# An antibody Fv against Brassica prefoldin subunit 1

The target is prefoldin subunit 1 from Brassica, part of a protein-folding chaperone. The site spans two helical stretches that mix hydrophobic and charged side chains.

Target sequence: MADEATRTAFLEIQASMIDLTGKLKQVQTQMRNKEGDRKRAYLTLEELRPLPPHTNTYKSIEREFLLEPKTVLEGEQEQKLKDSEATIASLQEKALN

Starting design: VH: QVQLQESGPGLVAPSQSLSITCTVSGFRVKYNIFNWVRQPPGKGLEWLGMITSGGRTYYNSALKSRLSISKDNSKSQVFLKMNSLHTDDTARYYCARQFFLRLDYWGQGTTVTVSS VL: DIVLTQSPASLSASVGETVTITCRASGNIAQFLAWYQQKQGKSPQLLVYYADILEDGVPSRFSGSGSGTQYSLKINSLQPDDFGSYYCQHIHKRTSTFGGGTKLEIK

Folding the sequences together gives this model.
């Protein structure tokens, strides 16, 4: 028969394993979501770059569309791309070490 | 359009060296982790090694003395080099992106035959 | 080093059947296991990761399960497109290994 200290230690190990599994799944979800953000920014840039410089382009803000210069919209998408890539790399490095 | 494409020498003599280039498009090599995997004809998959986003490399321990993985972030390329080739190094060689604990994008592979 | 043993090495089944492929690890791999499908002449394609998470776009008739040293891939209601080879993979920190493969053939 396991004594009280042994039983308590076993329960604590069990709880730690459940918590670690939950944290790993959260990292998976965060990485999947950020990869989605990266893909959207990349695809938006692929659609914008061949357009003439003065092409009318619109930015979605809440429930409206606002005219925004193509070069400004490209800059915003490039920043989103860089931020998502950096976030994915950071999450991956922390989780795998 | 995510694509990994391997290119290599096709036919190589024993004792020579193998160099394979993986050219990447659709995402940046700098921020990603890549693995090299090979498959001899009619056989299973064998992991060769990996390179992290920061450039650290890790290798299959049985092959480590003959392998070198490197990359060029500005050219969007990842490289595999293998020295002292044997005929049983004949295989299809793949590069693949590692996303956390899985390989989610694979190249189509390039066949290398080691023969006299 | 972790060794992955897949069984069976080959399997014959008919369209519409349900099959299970197993992957046994030489030590606890804590669900760090992925499954890949490889059709003849093609590159491997990811099906399942972290033992039981289905990759986006993979049909729901595929499912993974297991913990510790025992893992399985289940394919419900086989389709003609499901025939080919299946591999399990373990990625752990700074190393990786594949199982020997299971060839799924039409009966």
């Amino acid at each position: 028969m396991a004594d009280e200290a042994t039983r308590t230690a076993f329960l604590e190990i069990q709880a730690s394993m459940i918590d670690l599994t939950g944290k790993l799944k959260q990292v998976q979800t965060q990485m999947r979501n950020k990869e989605g953000d990266r893909k959207r920014a990349y695809l938006t840039l692929e659609e914008l770059r061949p357009l003439p410089p003065h092409t009318n382009t619109y930015k979605s803000i809440e429930r409206e569309f606002l005219l925004e210069p193509k070069t400004v919209l490209e800059g915003e998408q490039e920043q989103k791309l860089k931020d998502s890539e950096a976030t994915i790399a950071s999450l991956q490095e922390k989780a795998l070490n | 359009q995510v694509q990994l494409q391997e290119s290599g020498p096709g036919l190589v003599a024993p004792s020579q060296s193998l160099s394979i280039t993986c050219t990447v498009s659709g995402f940046r090599v700098k921020y990603n982790i890549f693995n090299w995997v090979r498959q001899p004809p009619g056989k299973g998959l064998e992991w060769l090694g990996m390179i992290t986003s920061g450039g650290r490399t890790y290798y299959n321990s049985a092959l480590k003395s003959r392998l070198s993985i490197s990359k060029d972030n500005s050219k969007s390329q990842v490289f595999l080099k293998m020295n002292s080739l044997h005929t049983d190094d004949t295989a299809r060689y793949y590069c693949a992106r590692q996303f956390f604990l899985r390989l989610d994008y694979w190249g189509q592979g390039t066949t290398v035959t080691v023969s006299s | 080093d972790i060794v992955l043993t897949q069984s069976p090495a080959s399997l014959s089944a008919s369209v519409g059947e349900t099959v299970t492929i197993t992957c046994r690890a030489s030590g606890n791999i804590a669900q760090f296991l992925a499954w890949y499908q490889q059709k003849q002449g093609k590159s491997p394609q990811l099906l399942v990761y972290y033992a039981d998470i289905l990759e986006d776009g993979v049909p729901s008739r595929f499912s993974g399960s297991g913990s510790g040293t025992q893992y399985s891939l289940k394919i419900n209601s086989l389709q003609p497109d499901d025939f080919g080879s299946y591999y399990c993979q373990h990625i752990h920190k700074r190393t990786s290994t594949f199982g020997g493969g299971t060839k799924l053939e039409i009966k």

All structures and binding outcomes here are computed predictions, not experimental measurements. Numbering is sequential along each chain. Binder residues are labelled VH or VL, and unlabelled residues belong to the target.

## The VL surface near Arg32

The first candidate combines VL I53N and VL T95S. VL Ile53 grazes Arg32, and VL Thr95 has no steady contact. With these mutations, the binder is predicted to bind about as strongly, and the starting sequence remains the working design. Neither new residue holds a contact, suggesting that both positions are peripheral.

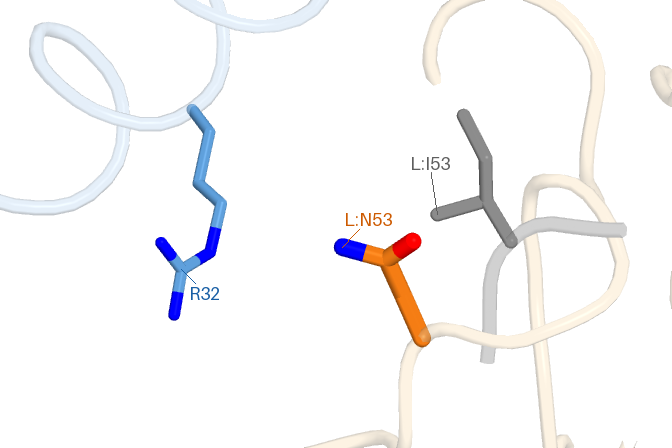
VL I53N beside Arg32, with the old side chain gray, the new one orange and the target blue. Only one of the repeated predictions is pictured each time, with dashes for its possible hydrogen bonds; the text counts only contacts that most of the models share.

VH I33F and VL Y49R replace an isoleucine packed on Gln92 and a framework tyrosine hydrogen-bonded to Arg32. The change sharply decreases predicted affinity and is dropped. No reliable pose emerges, but an arginine facing Arg32 could be repelled, and phenylalanine may be too bulky.

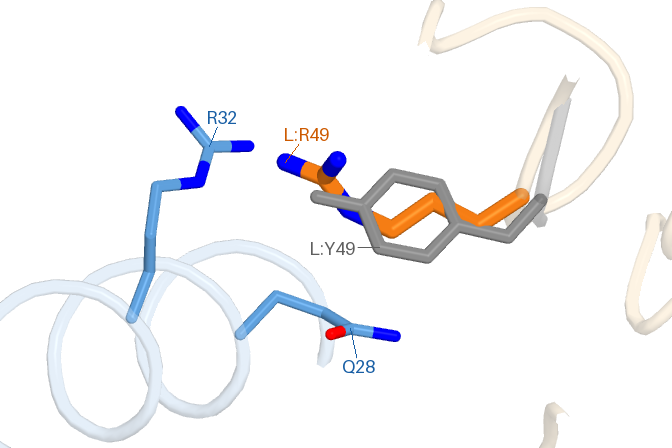
VL Y49R near Gln28 and Arg32, with the variant laid onto the earlier pose.

## Heavy-chain loops and their VL neighbours

Next come VH G26T and VH L101R. The glycine's backbone hydrogen-bonds to Arg38, while the leucine skims Leu96. Predicted binding goes up, and this becomes the working design. VH Thr26 keeps the backbone bond and adds packing on Tyr42, a plausible source of the gain, whereas VH Arg101 only brushes Ala95.

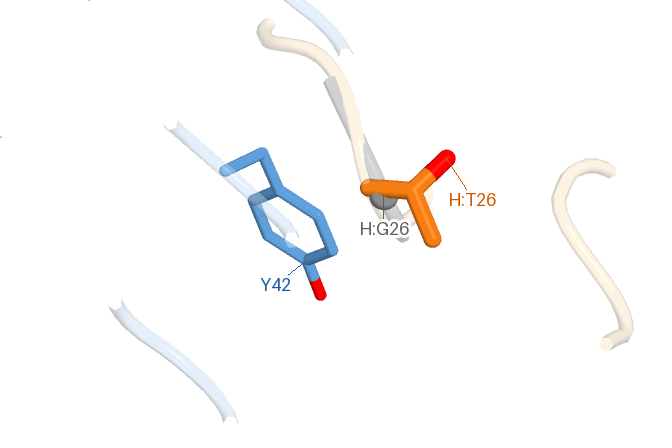
VH G26T beside Tyr42.

VH R102Y and VL Y50S alter two hydrogen-bond partners of Gln28; the VL tyrosine also packs on Lys25 and Gln28. The modelled interaction is reinforced, and both are kept. VL Ser50 preserves the bond, VH Tyr102 lies lightly against Gln28, and VH Phe100 gains Leu24. Removing a positive charge near Lys25 and Arg32 may help.

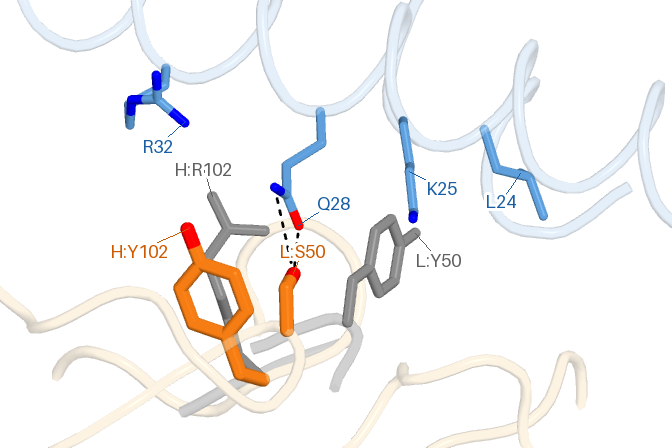
VL Y50S and VH R102Y with Leu24, Lys25, Gln28 and Arg32.

VH N32Y and VL R94H replace residues without steady contacts. So mutated, the binder is expected to bind more strongly, and both carry forward. VH Tyr32 hydrogen-bonds to Glu85 and packs on it and Ile88, while VL His94 packs on Leu96. Either ring could contribute by covering previously unused surface.

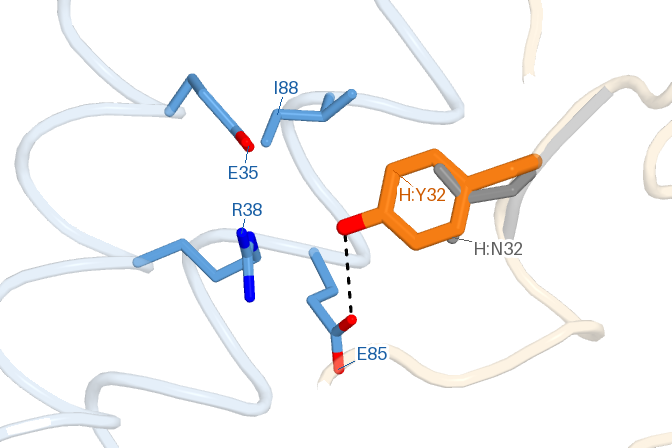
VH N32Y with Glu35, Arg38, Glu85 and Ile88.

## CDR-H1 at Arg38 and Glu85

VH F27K and VL I53M replace a phenylalanine packed on Arg38 and an isoleucine grazing Gln28. The change lowers predicted affinity and is not kept. Neither new residue holds a contact, and VH Thr26 loses Arg38 and Tyr42. Lysine is probably a poor neighbour for the positive Arg38.

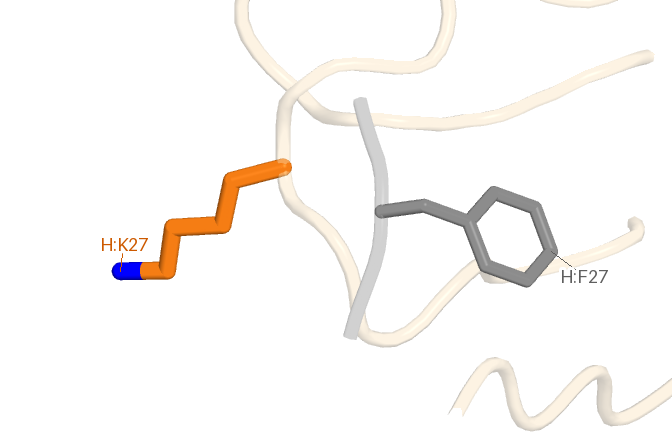
VH F27K, with the old binder laid onto the new pose and no target residue close enough to draw.

VH F27W changes the same phenylalanine, while VH R101K replaces an arginine now hydrogen-bonded to the Ala95 backbone. Computed binding stays roughly level, so the working design stands. Tryptophan still packs on Arg38, and lysine packs on Leu24 instead, suggesting that the Ala95 bond is dispensable.

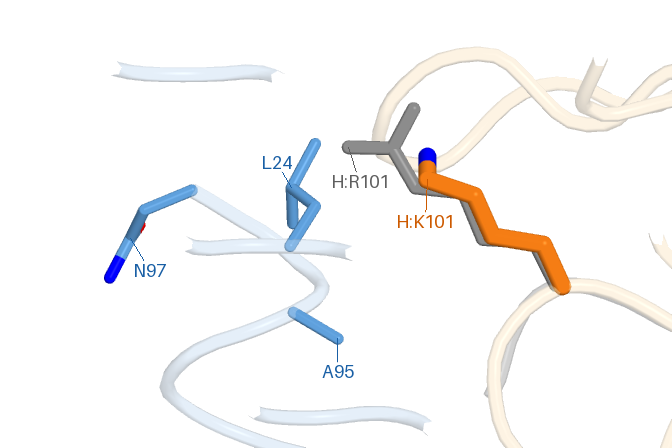
VH R101K with Leu24, Ala95 and Asn97.

VH F27L accompanies VH Y31N, which removes a tyrosine lying across Glu85, Ala86 and Ala89. The predicted interaction is essentially undisturbed, and neither is adopted. Leucine maintains packing on Arg38, so a ring seems unnecessary there. Asparagine retains only Glu85, implying that the alanine contacts add little.

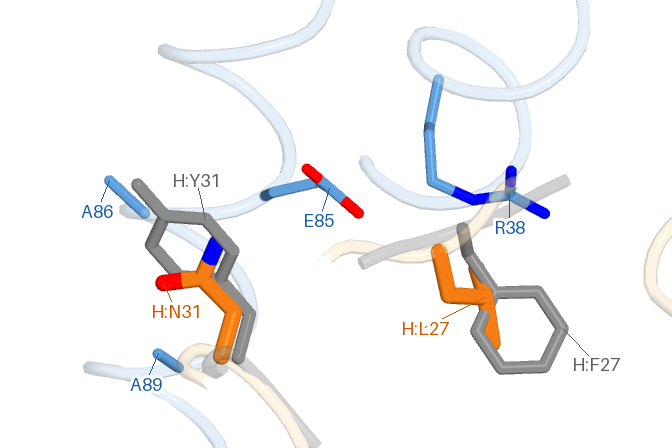
VH Y31N and VH F27L with Arg38, Glu85, Ala86 and Ala89.

## CDR-H3 and the surrounding loops

VH R28N removes an arginine that salt-bridges Glu85 and packs on Lys82. VH F99M replaces a ring set against Met31, Arg32, Glu35 and Ile88. This candidate is predicted to bind about as strongly and is set aside. VH Asn28 keeps a backbone hydrogen bond to Glu85, and methionine retains the ring's partners except Arg32, so hydrophobic bulk may suffice.

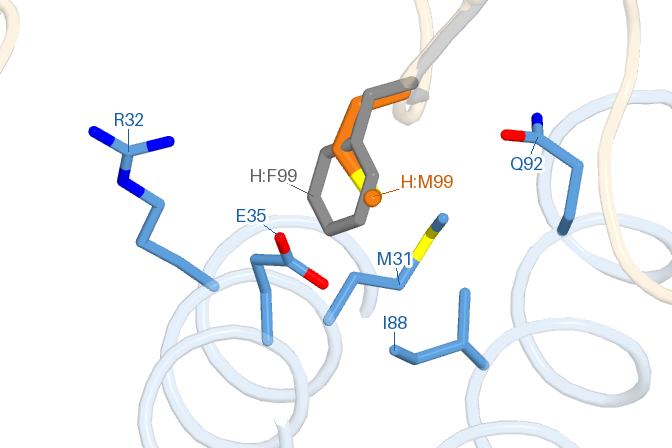
VH F99M with Met31, Arg32, Glu35, Ile88 and Gln92.

VH F27H again changes the ring on Arg38, and VH F100L replaces one packed on Leu24, Val27, Gln28, Met31 and Ala95. Together they decrease modelled affinity and are discarded. Histidine packs on and hydrogen-bonds to Arg38, but leucine loses Leu24, Val27 and Ala95. An underfilled hydrophobic patch is the likelier cause.

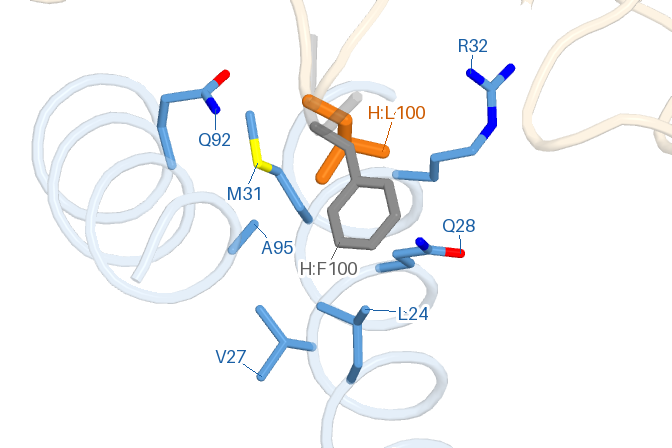
VH F100L with Leu24, Val27, Gln28, Met31, Arg32, Gln92 and Ala95.

VH F27P and VH F99G remove the ring on Arg38 and the ring between Met31 and Ile88. Predicted binding falls steeply, and the working design is retained. The model finds no dependable pose. Glycine probably leaves a cavity that methionine could fill, and proline may distort CDR-H1.

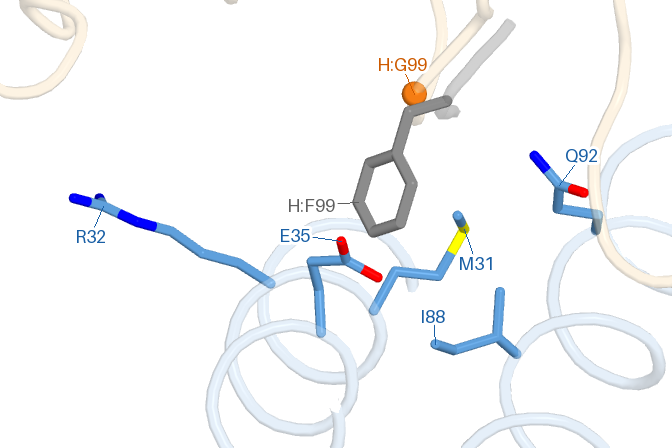
VH F99G with Met31, Arg32, Glu35, Ile88 and Gln92.

VH R101F replaces the arginine bonded to the Ala95 backbone, and VL K93I a lysine skimming Leu96. The computed interaction is undermined, so neither is kept. Phenylalanine packs on Ala95 and Leu96, and isoleucine stays marginal. However, VL His94 loses Leu96 and VL Gln31 loses its hydrogen bond to Lys25, so the new packing may come at their expense.

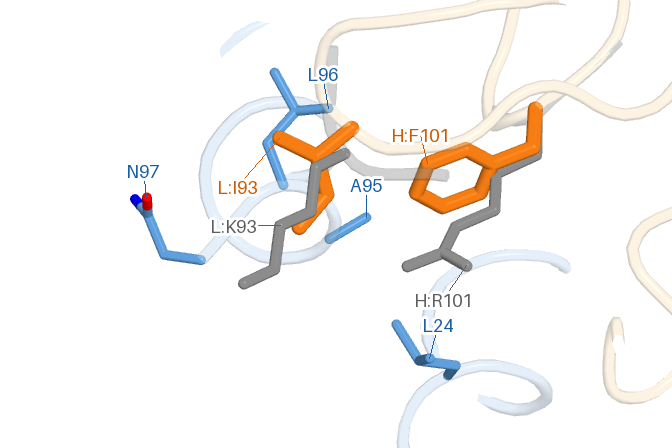
VH R101F and VL K93I with Leu24, Ala95, Leu96 and Asn97.

VH R97D reverses a charge that pairs with Glu35, though close to Arg38, and VH F100I replaces the ring spanning Leu24 to Met31. This candidate is predicted to bind far less strongly and is dropped. Its pose is uncertain, but aspartate could repel Glu35, and isoleucine may underfill the patch, as leucine appears to.

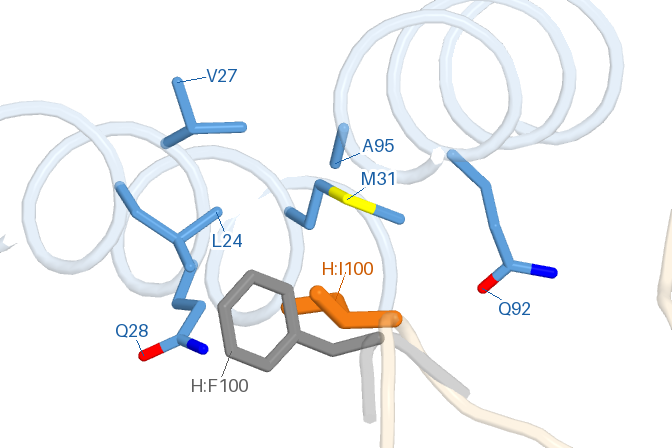
VH F100I with Leu24, Val27, Gln28, Met31, Gln92 and Ala95.

## Around Gln28, Arg32 and Leu96

VH Y102R reverts a tyrosine that now hydrogen-bonds to Arg32, and VL K93R changes the lysine near Leu96. The pair reduces predicted affinity and is not adopted. VH Arg102 bonds to Gln28 again, VL Arg93 merely brushes Leu96 and Asn97, and VL Tyr49 loses its packing on Arg32. This fits the inference that positive charge is unwelcome near Arg32.

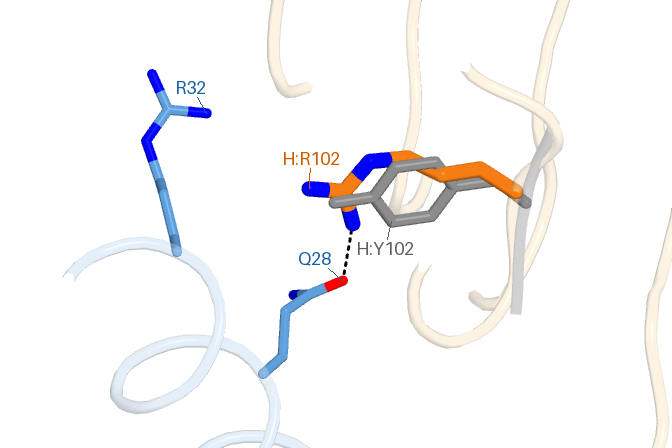
VH Y102R with Gln28 and Arg32.

VH Q98H replaces a glutamine grazing Gln92 and Leu96, and VL S50G a serine hydrogen-bonded to Gln28. Modelled binding stays about the same, as does the working design. Histidine remains marginal and glycine loses the bond, which therefore seems to matter little.

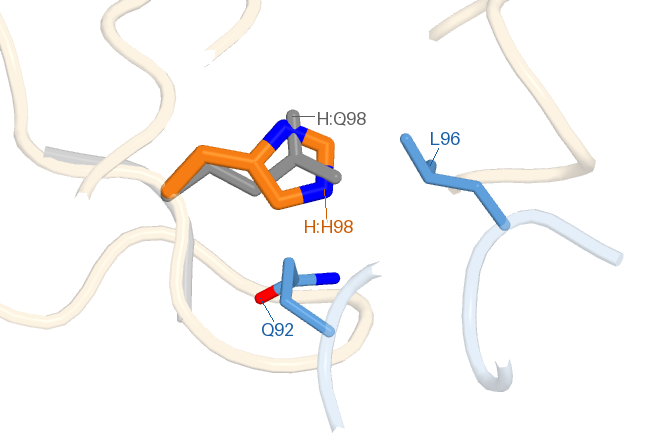
VH Q98H with Gln92 and Leu96.

VH I33T replaces an isoleucine packed on Gln92 and Leu96. VL Y49W replaces a tyrosine that packs on Gln28 and Arg32 and hydrogen-bonds to the latter. The predicted interaction is weakened, and both are dropped. Threonine makes only glancing contact, tryptophan packs without the hydrogen bond, and VL Asp56 loses its salt bridge to Arg32. Any of these losses could be responsible.

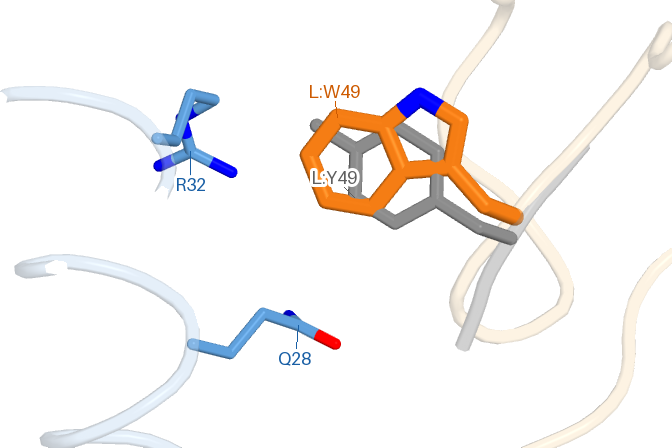
VL Y49W with Gln28 and Arg32.

## What the target wants from a binder

The best design carries VH G26T, N32Y, L101R and R102Y with VL Y50S and R94H. It is predicted to bind far more strongly than the start, with a confidently modelled interface.

Final design: VH: QVQLQESGPGLVAPSQSLSITCTVSTFRVKYYIFNWVRQPPGKGLEWLGMITSGGRTYYNSALKSRLSISKDNSKSQVFLKMNSLHTDDTARYYCARQFFRYLDYWGQGTTVTVSS VL: DIVLTQSPASLSASVGETVTITCRASGNIAQFLAWYQQKQGKSPQLLVYSADILEDGVPSRFSGSGSGTQYSLKINSLQPDDFGSYYCQHIHKHTSTFGGGTKLEIK

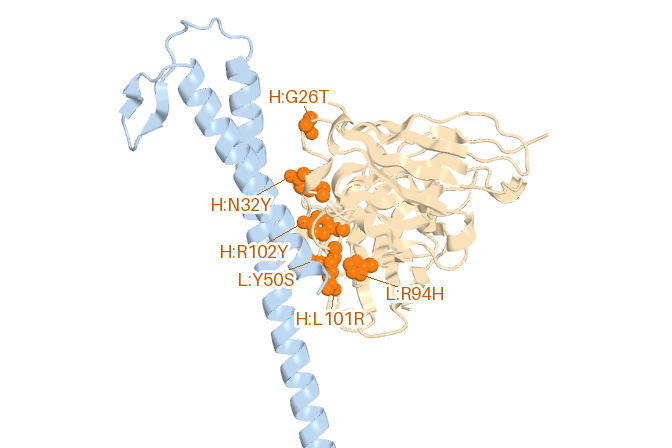
The final complex, with the target pale blue, the binder pale orange and mutated side chains as orange spheres.

Because mutations come in pairs, individual preferences remain inferences. The predictions favor a hydrophobic core, with phenylalanine at VH 100 over Leu24, Val27 and Met31, phenylalanine or methionine at VH 99, and isoleucine at VH 33. In CDR-H1, they favor VH Thr26 against Tyr42, a sizeable hydrophobic residue at VH 27 against Arg38, and VH Tyr32 on Glu85 and Ile88.

Around the core, the favored design pairs VH Arg97 with Glu35 and places VL His94 on Leu96. It surrounds Arg32 with VH Tyr102, VL Tyr49 and the acidic VL Glu55 and Asp56. VH 28, 31 and 98 and VL 50 appear more tolerant.

The predictions argue against positive charges at VH 27, VH 102 or VL 49, an acid at VH 97, and proline at VH 27. They also disfavor glycine at VH 99, smaller aliphatic residues at VH 100, and a wholly hydrophobic pair at VH 101 and VL 93.